The starting design is an 80-residue minibinder that lays its second strand along a loop of mouse glycine-N-acyltransferase-like protein 3 (Glyatl3), while the end of its first helix reaches a neighboring target helix. All structures and binding outcomes here are computed predictions, and none comes from an experiment.

Target sequence: MLVLKCSTKLFILENMLKSHFPESLKVYGAVMNINRGNPFQKEVVLDSWPNFKVIITRREREAETDNLDHYTNAYAVFYKDIRAYQQLLEEHDVINWDQVFQIQGLQSELYAASKAVAKARLLDLDINLASFKAVHFSPVSSVPDHSFLTGPTPRLTYLSVSDADLLNRTWSRGGNQQCLRYLANLIACFPSVCVRDEKGNPVSWGITDQFATMCHGYTLPDHRRKGYSRLVALTLARKLQSRGFPSQGNVLDDNLASINLLKSVQAEFLPCRFHRLILTPAAFSRQAHL

Starting binder: SEPIEVYVVLTVPDGRESEYVFEVSPEMSVREVLEHIAEFNGFDPSKFRLTFDGEPLPLDQPLSDLGIEPGATLRIELKE

Here is the predicted structure of the unmutated complex.
């Protein structure tokens, strides 16, 4: 087990990860953010250097201040050898198992291997798996095409931290204090785009997460069918691409509206899936019933 | 000095518009404002110019020297 602290080696690692796309994209996004001010206080764990078989990005233990904040306390994983992944997690204290947290990655064995590690460590956990299509945007033109817009001239801005409450209320897995704090931190740290009405209220938006993933795209019901979601997605993708980020995204198979939006902007569906595990210790689940 | 709010209108070749709202310092150069808009949109700033009242703005001058007041509307355009 090695915690990679050297800034020179971290920049070398960032470039090495490009040769492992698409499977390395979550770890790549986290490493890019680590190398650019590290706003989410993350670190890189390897089995070895330079000939690694496993990379895990994690929060620094000192930054893990809320055991219920699985949105923020998320691990990204890339492996060349699934047995090396299992061995690293079994033999070393890579993961803080005494919290609600996430494991994320783009490789199909991630769930089964992580479950096997939890069993080998005799942990009493609930593991919730979600599986998503993985996408990335093709190069977006430096000259925008607004031919799809209808209605009033859109007013484009950044989101502000005070807008996090609206995002928290409109997200199906939000509505709690951990999510509110998480969304406020994403807005404060990472690129965003929104359309505002004449009163300055957000009506359509998109943000970027700690893994450089485009996420939380939403348009208020009364402002749909004006081309705002397409404008937001293309603007955010162009912004990320101009900074050298991969402009990646994830979408559930049954989210047909978002799939159709992505097809309409010619986003590329990757030959892999995104896997998100939410791991809940049994003690935390039973707390909710006391 | 106090930041001022300016509006910047982008017109694309098909005639559709979008608008941006920025708080800027009057001491900012035209170049710095253009670079900020370009950063927000992911544009190459060398391909665009700013105009005010139909006139191209000199890149190296501060907004305060150009009569740009709070609530002013600037335009961002592709160069020919």
């Amino acid at each position: 087990m090695l915690v990679l602290k050297c800034s020179t080696k971290l920049f070398i690692l960032e470039n090495m990860l490009k040769s492992h796309f698409p499977e390395s994209l979550k770890v790549y996004g986290a490493v890019m953010n680590i190398n650019r001010g590290n706003p989410f206080q993350k670190e890189v764990v390897l089995d070895s250097w330079p000939n690694f078989k496993v990379i895990i990005t994690r929060r620094e233990r000192e930054a893990e201040t809320d055991n219920l904040d699985h949105y923020t306390n998320a691990y990204a994983v890339f492996y060349k050898d699934i047995r090396a992944y299992q061995q690293l997690l079994e033999e070393h204290d890579v993961i803080n198992w005494d919290q609600v947290f996430q494991i994320q990655g783009l490789q199909s064995e991630l769930y089964a291997a992580s479950k096997a590690v939890a069993k080998a460590r005799l942990l009493d956990l609930d593991i919730n798996l979600a599986s998503f299509k993985a996408v990335h945007f093709s190069p977006v033109s430096s000259v925008p095409d607004h031919s799809f817009l209808t209605g009033p001239t859109p007013r484009l801005t950044y989101l502000s931290v005070s807008d996090a409450d609206l995002l928290n209320r409109t997200w199906s897995r939000g509505g709690n204090q951990q999510c509110l704090r998480y969304l406020a931190n994403l807005i404060a740290c990472f690129p965003s785009v929104c359309v505002r009405d004449e009163k300055g209220n957000p009506v359509s938006w998109g943000i970027t997460d700690q893994f450089a993933t485009m996420c939380h795209g939403y348009t208020l019901p009364d402002h749909r069918r004006k081309g705002y979601s397409r404008l937001v997605a293309l603007t955010l993708a162009r912004k990320l691409q101009s900074r050298g980020f991969p402009s990646q995204g994830n979408v559930l198979d049954d989210n047909l509206a978002s799939i159709n939006l992505l097809k309409s902007v010619q986003a590329e569906f990757l030959p892999c899936r995104f896997h998100r595990l939410i791991l809940t210790p049994a003690a935390f689940s039973r707390q909710a019933h006391l | 000095s106090e930041p001022i709010e300016v509006y910047v209108v982008l017109t694309v070749p098909d005639g559709r518009e979008s608008e941006y709202v920025f708080e800027v310092s009057p001491e900012m150069s035209v170049r710095e404002v253009l670079e900020h808009i370009a950063e927000f949109n992911g544009f190459d700033p060398s391909k665009f110019r700013l105009t005010f009242d139909g006139e191209p703005l000199p890149l190296d001058q501060p907004l305060s020297d150009l009569g740009i007041e709070p609530g002013a509307t600037l335009r961002i355009e592709l160069k020919e």

Binder Glu19 pairs its backbone with target Pro154 and Leu156 and forms a salt bridge with Arg155. From the helix, binder Phe40 rests against target Leu156, Thr157 and Tyr158, and binder Glu39 pairs with target Arg243. The binder's Leu10, Val12 and Phe43 gather around target Pro144. Each round edits the reference, meaning the best design so far, and is judged against it.

Round 1 is Ser18Tyr, at a second-strand serine that touches target Pro154. Predicted affinity following this edit turns out much lower. The binder has no reliable placement, so there are no new contacts to read. A large ring may simply not fit between the strand and the target loop.

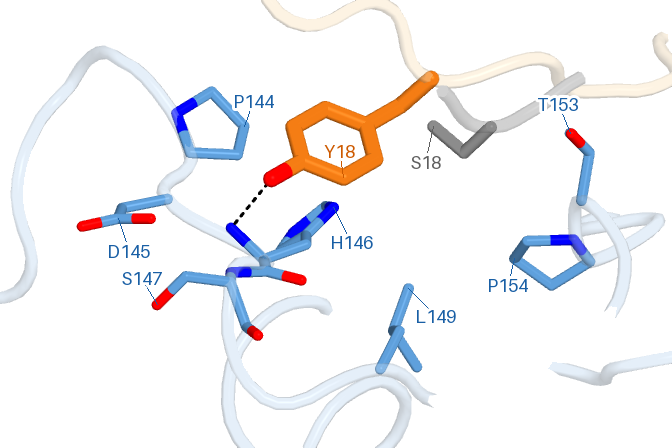
Ser18Tyr, with the old side chain gray, the new one orange and target residues blue, including His146, Leu149 and Pro154. In every panel, a dashed line is a polar contact in that particular model; the description keeps to bonds found in a majority of the models.

Round 2 combines Tyr20Met and Asn41Thr. Binder Tyr20 lies against target Leu156, and Asn41, in the helix, hydrogen-bonds through its backbone to target Arg238. The variant is predicted to be far less able to bind, and no dependable pose emerges. Losing a flat aromatic surface could hurt, as could a beta-branched residue in a helix, but the two effects cannot be separated.

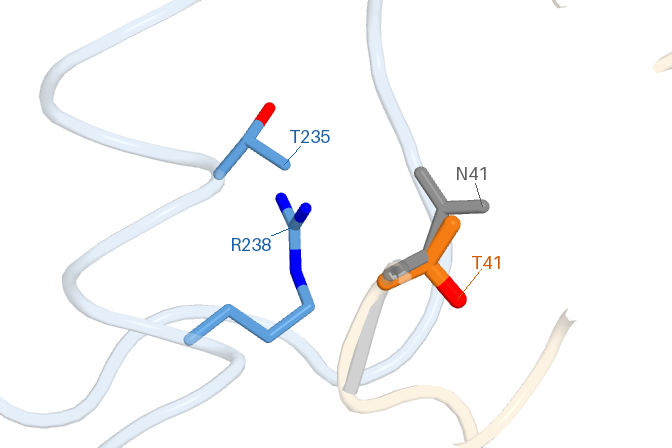
Asn41Thr with target Thr235 and Arg238.

Round 3 pairs Ser18Phe with Asn41Asp, changing the residues that meet target Pro154 and Arg238, respectively. Following these edits, the modelled complex shows impaired binding, with its geometry uncertain. Crowding by a ring at position 18 would agree with round 1, although the new negative charge may also contribute.

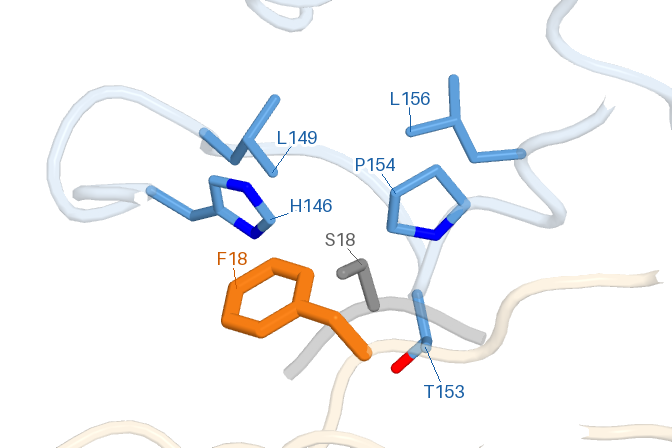
Ser18Phe with target His146, Leu149, Thr153, Pro154 and Leu156.

Round 4 makes Ser18Thr and Val21Ile, at strand positions touching target Pro154 and Arg155, respectively. From what the model says, the pair likely enhances binding, and it becomes the reference. Thr18 keeps target Pro154 and adds His146, Leu156 and Leu231. Ile21 stays on target Arg155 and gains backbone hydrogen bonds to Leu156 and Thr157. Both new residues are slightly larger and beta-branched, which suits a strand and may tighten the fit, though neither can be credited alone.

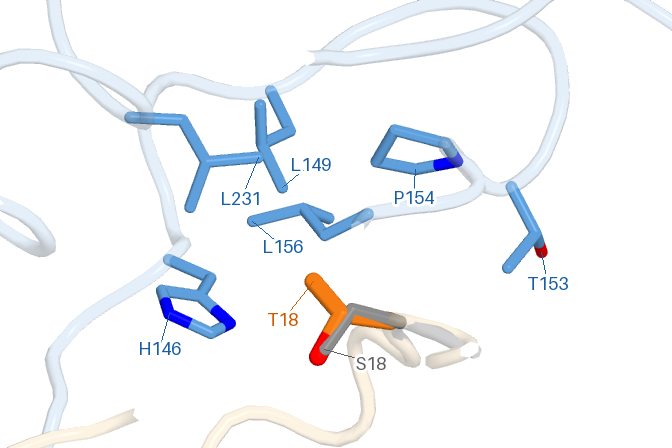
Ser18Thr among target residues including His146, Pro154, Leu156 and Leu231.

Round 5 is Glu17Val, at a strand residue that only grazes target Thr153 and Pro154. In the prediction, this appears to compromise binding. Val17 has no lasting contact, and the binder shifts. Its Glu5 and Tyr7 reach target Arg155 and Thr153, while its Val12 trades target Pro144 and His146 for Val143. The cost may be indirect, but these contacts do not clearly explain it.

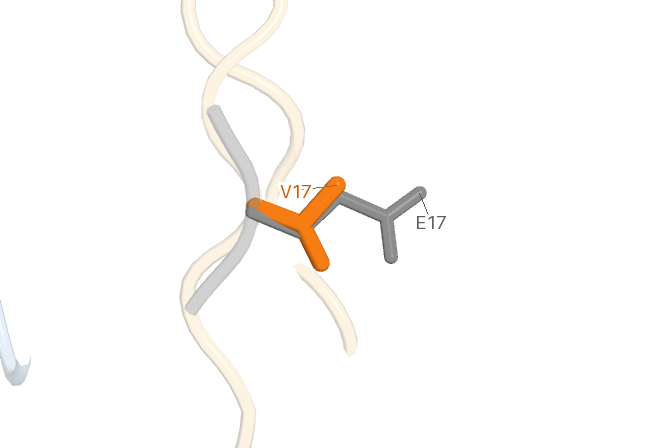
Glu17Val, with the old binder laid onto the new pose and no target residue near enough to draw.

Round 6 tries Asn41Gln, at the helix position whose backbone bonds to target Arg238. Computed affinity turns out far lower, and the binder cannot be placed with confidence. Glutamine keeps the amide and adds a methylene, so perhaps it pushes a polar group into surroundings that offer it no partner.

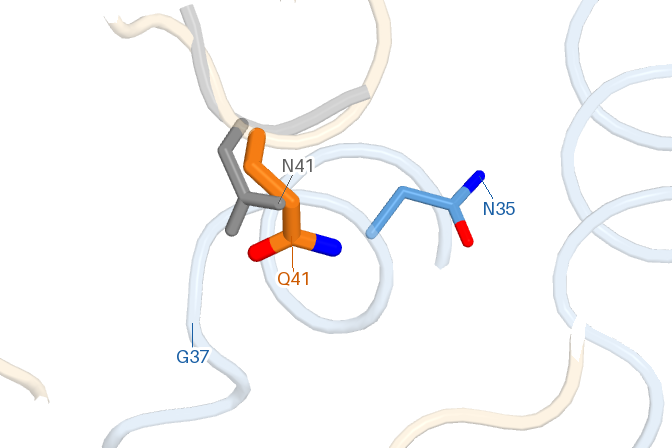
Asn41Gln, with the old binder laid onto the new pose and target Asn35 and Gly37 drawn.

Round 7 tries Asn41Phe, replacing the same asparagine beside target Arg238. This variant is predicted to leave the binder better able to bind, and it is carried forward. Phe41 retains the backbone bond, and its ring meets target Pro144, His146 and Leu156. That suggests a largely nonpolar patch, which would also fit the poor showing of the variants carrying threonine, aspartate or glutamine here.

The pose moves too. Binder Glu5 pairs with target Arg155, binder Tyr7 meets target Thr153, and binder Asp14 no longer sits near the like charge of target Asp145. Those changes also occur in round 5, so the ring's own packing is the likelier source of the gain.

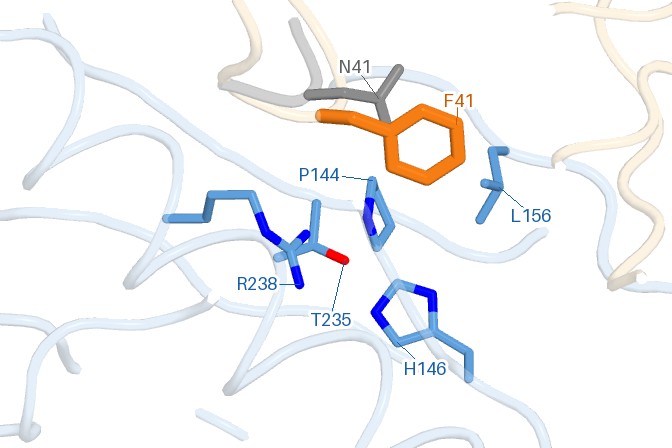
Asn41Phe with target Pro144, His146, Leu156, Thr235 and Arg238.

Round 8 is Phe40His. This helix phenylalanine nestles among target Leu156, Thr157, Tyr158, Val193 and Thr235, with a backbone hydrogen bond to Lys239. Following the edit, the complex shows severely impaired binding in the model and no trustworthy pose. Histidine is smaller and more polar, and probably fills this hydrophobic site poorly.

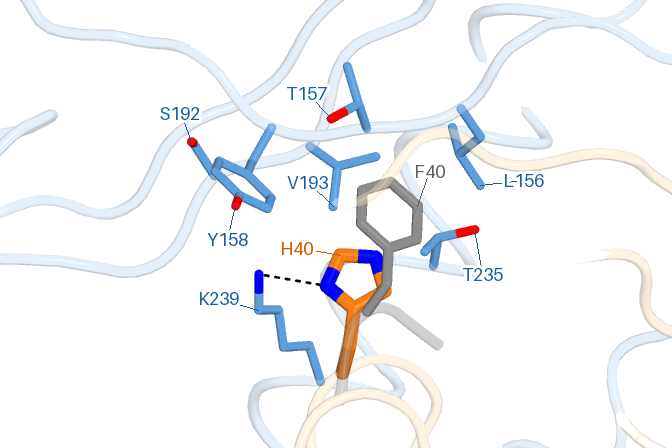
Phe40His among target residues including Leu156, Tyr158, Val193 and Thr235.

Round 9 makes Gly42Lys in the loop after the helix, where glycine just brushes target Arg238, Lys239 and Ser242. The model says this likely diminishes binding greatly, and it offers no convincing placement. Lysine brings positive charge toward an already positive surface, and the turn may also need backbone angles that only glycine adopts easily.

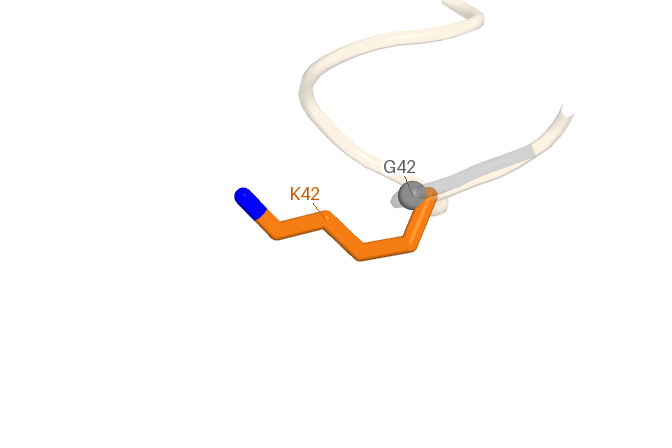
Gly42Lys, with the old binder laid onto the new pose and no target residue within drawing range.

Round 10 is His36Met, at a helix residue lying against target Tyr158. The edit appears to compromise predicted binding badly. Met36 makes no persistent target contact. Elsewhere, binder Tyr20 picks up target Leu231, while binder Arg16 loses its hydrogen bond to target Ser147, among other changes. A flexible chain may be unable to replace the contact between the two rings.

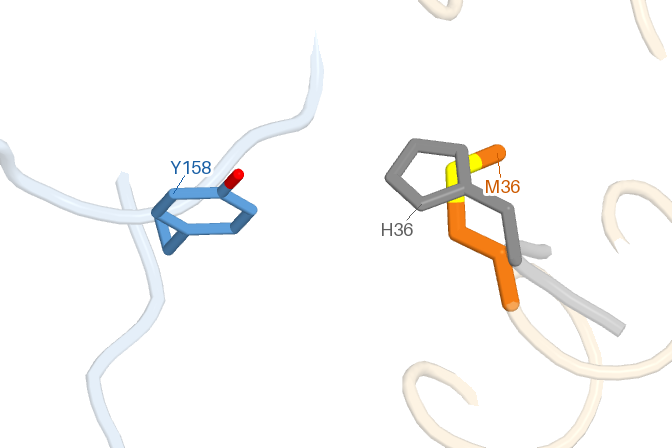
His36Met with target Tyr158.

Round 11 makes His36Phe, again replacing the histidine beside target Tyr158. Predicted affinity turns out higher, and this becomes the reference. Phe36 keeps the Tyr158 contact, and binder Tyr20 lets go of target Pro154, so no new partner accounts for the gain. Taken with the methionine result, it suggests that the site prefers a ring, and that a less polar one packs better.

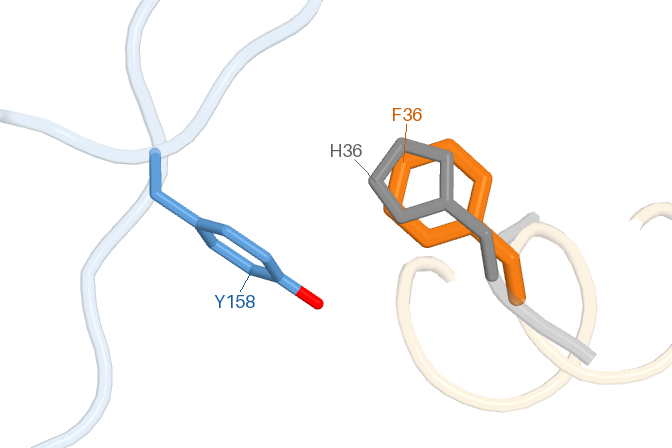
His36Phe with target Tyr158.

Round 12 is Ile21Tyr. In the current reference, Ile21 touches target Thr153 and Arg155 and pairs its backbone with Pro154 and Leu156. The variant is expected to be much less able to bind, and its pose is unresolved. Valine and isoleucine are both compact and beta-branched, so a bulky tyrosine may disturb the strand pairing that they allow.

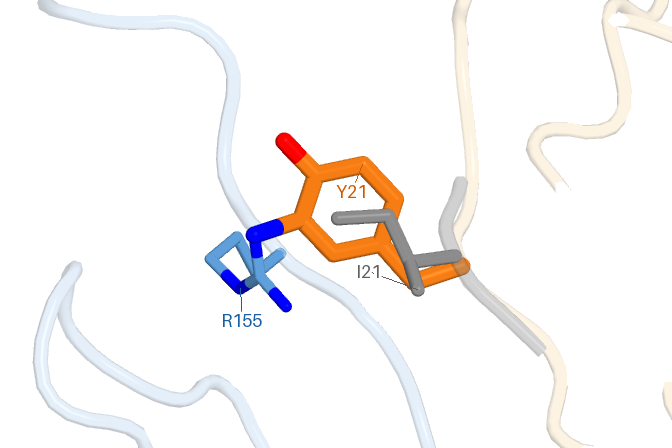
Ile21Tyr, with the old binder laid onto the new pose and target Arg155 drawn.

Round 13 tries Gly42Leu, at the loop glycine that skims target Arg238, Lys239 and Ser242. Following this edit, the modelled complex shows sharply impaired binding. Leu42 does reach target Val140 and Arg238, but the interface rearranges. Despite some gains elsewhere, binder Tyr7 and Leu10 leave target Thr153 and Pro144, and binder Arg16 loses its salt bridge to target Asp145. Since neutral leucine and charged lysine both fare badly, a need for glycine's size or flexibility is a likelier explanation than charge alone.

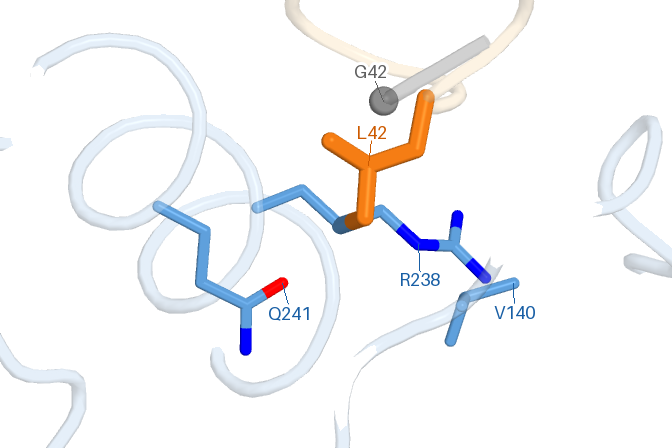
Gly42Leu with target Val140, Arg238 and Gln241.

Round 14 combines Glu39Gln and Phe40Leu in the helix. Glu39 forms salt bridges with target Lys239 and Arg243 and a hydrogen bond to Tyr158, while Phe40 occupies the target site running from Leu156 across to Val193 and Thr235. From what the model says, the pair likely weakens binding a great deal. Gln39 hardly reaches its former partners. Leu40 keeps target Leu156, Thr157 and Tyr158 but misses Val193 and Thr235, and binder Tyr20 and Phe41 both lose target His146. The missing charge, the smaller side chain or both could be responsible.

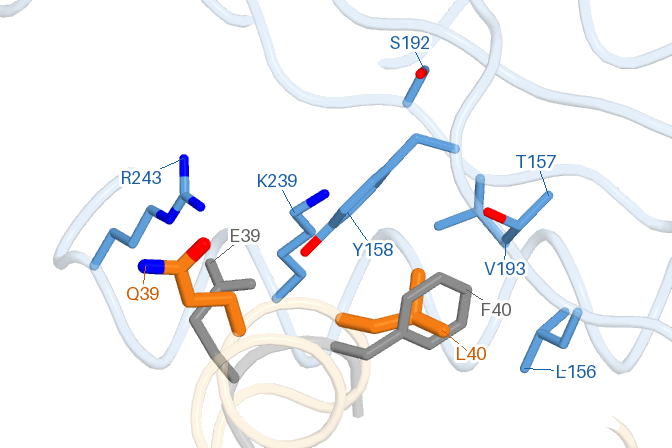
Glu39Gln and Phe40Leu among target residues including Leu156, Tyr158, Val193, Lys239 and Arg243.

The best design overall is the reference from round 11, which carries Ser18Thr, Val21Ile, His36Phe and Asn41Phe. It is predicted to bind far better than the start, and its interface is modelled with confidence.

Final binder: SEPIEVYVVLTVPDGRETEYIFEVSPEMSVREVLEFIAEFFGFDPSKFRLTFDGEPLPLDQPLSDLGIEPGATLRIELKE

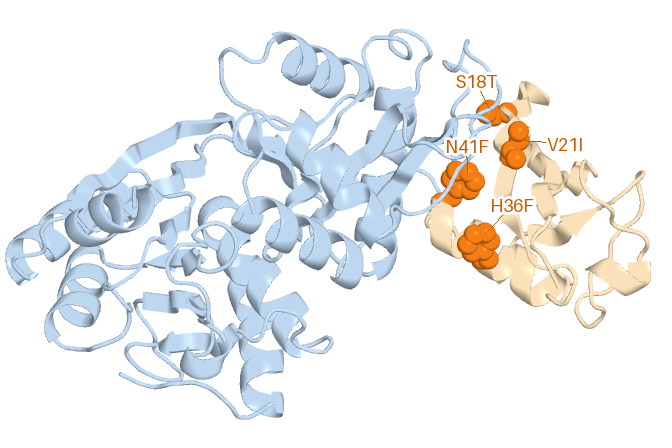
The whole final complex, with the target pale blue, the binder pale orange and the side chains that differ from the start as orange spheres.

For this target, the predictions favor a binder that combines a paired strand with an aromatic helix face. On the strand, they favor compact, beta-branched residues at binder positions 18 and 21, with the backbone of 21 bonded to target Pro154 and Leu156, and binder Tyr20 lying against target His146 and Leu156. On the helix, they favor phenylalanine at 36 against target Tyr158, at 40 reaching target Val193 and Thr235, and at 41 over target Pro144, His146 and Leu156. Around that core, the best design matches charges: binder Glu39 with target Lys239 and Arg243, binder Glu5 with target Arg155, and binder Arg16 with target Asp145.

The predictions argue against large rings at binder positions 18 and 21, methionine at 36, polar residues at 40 and 41, and neutralizing 39 while shrinking 40. They also favor keeping the binder's Glu17 and Gly42, even though both make only glancing contact with the target.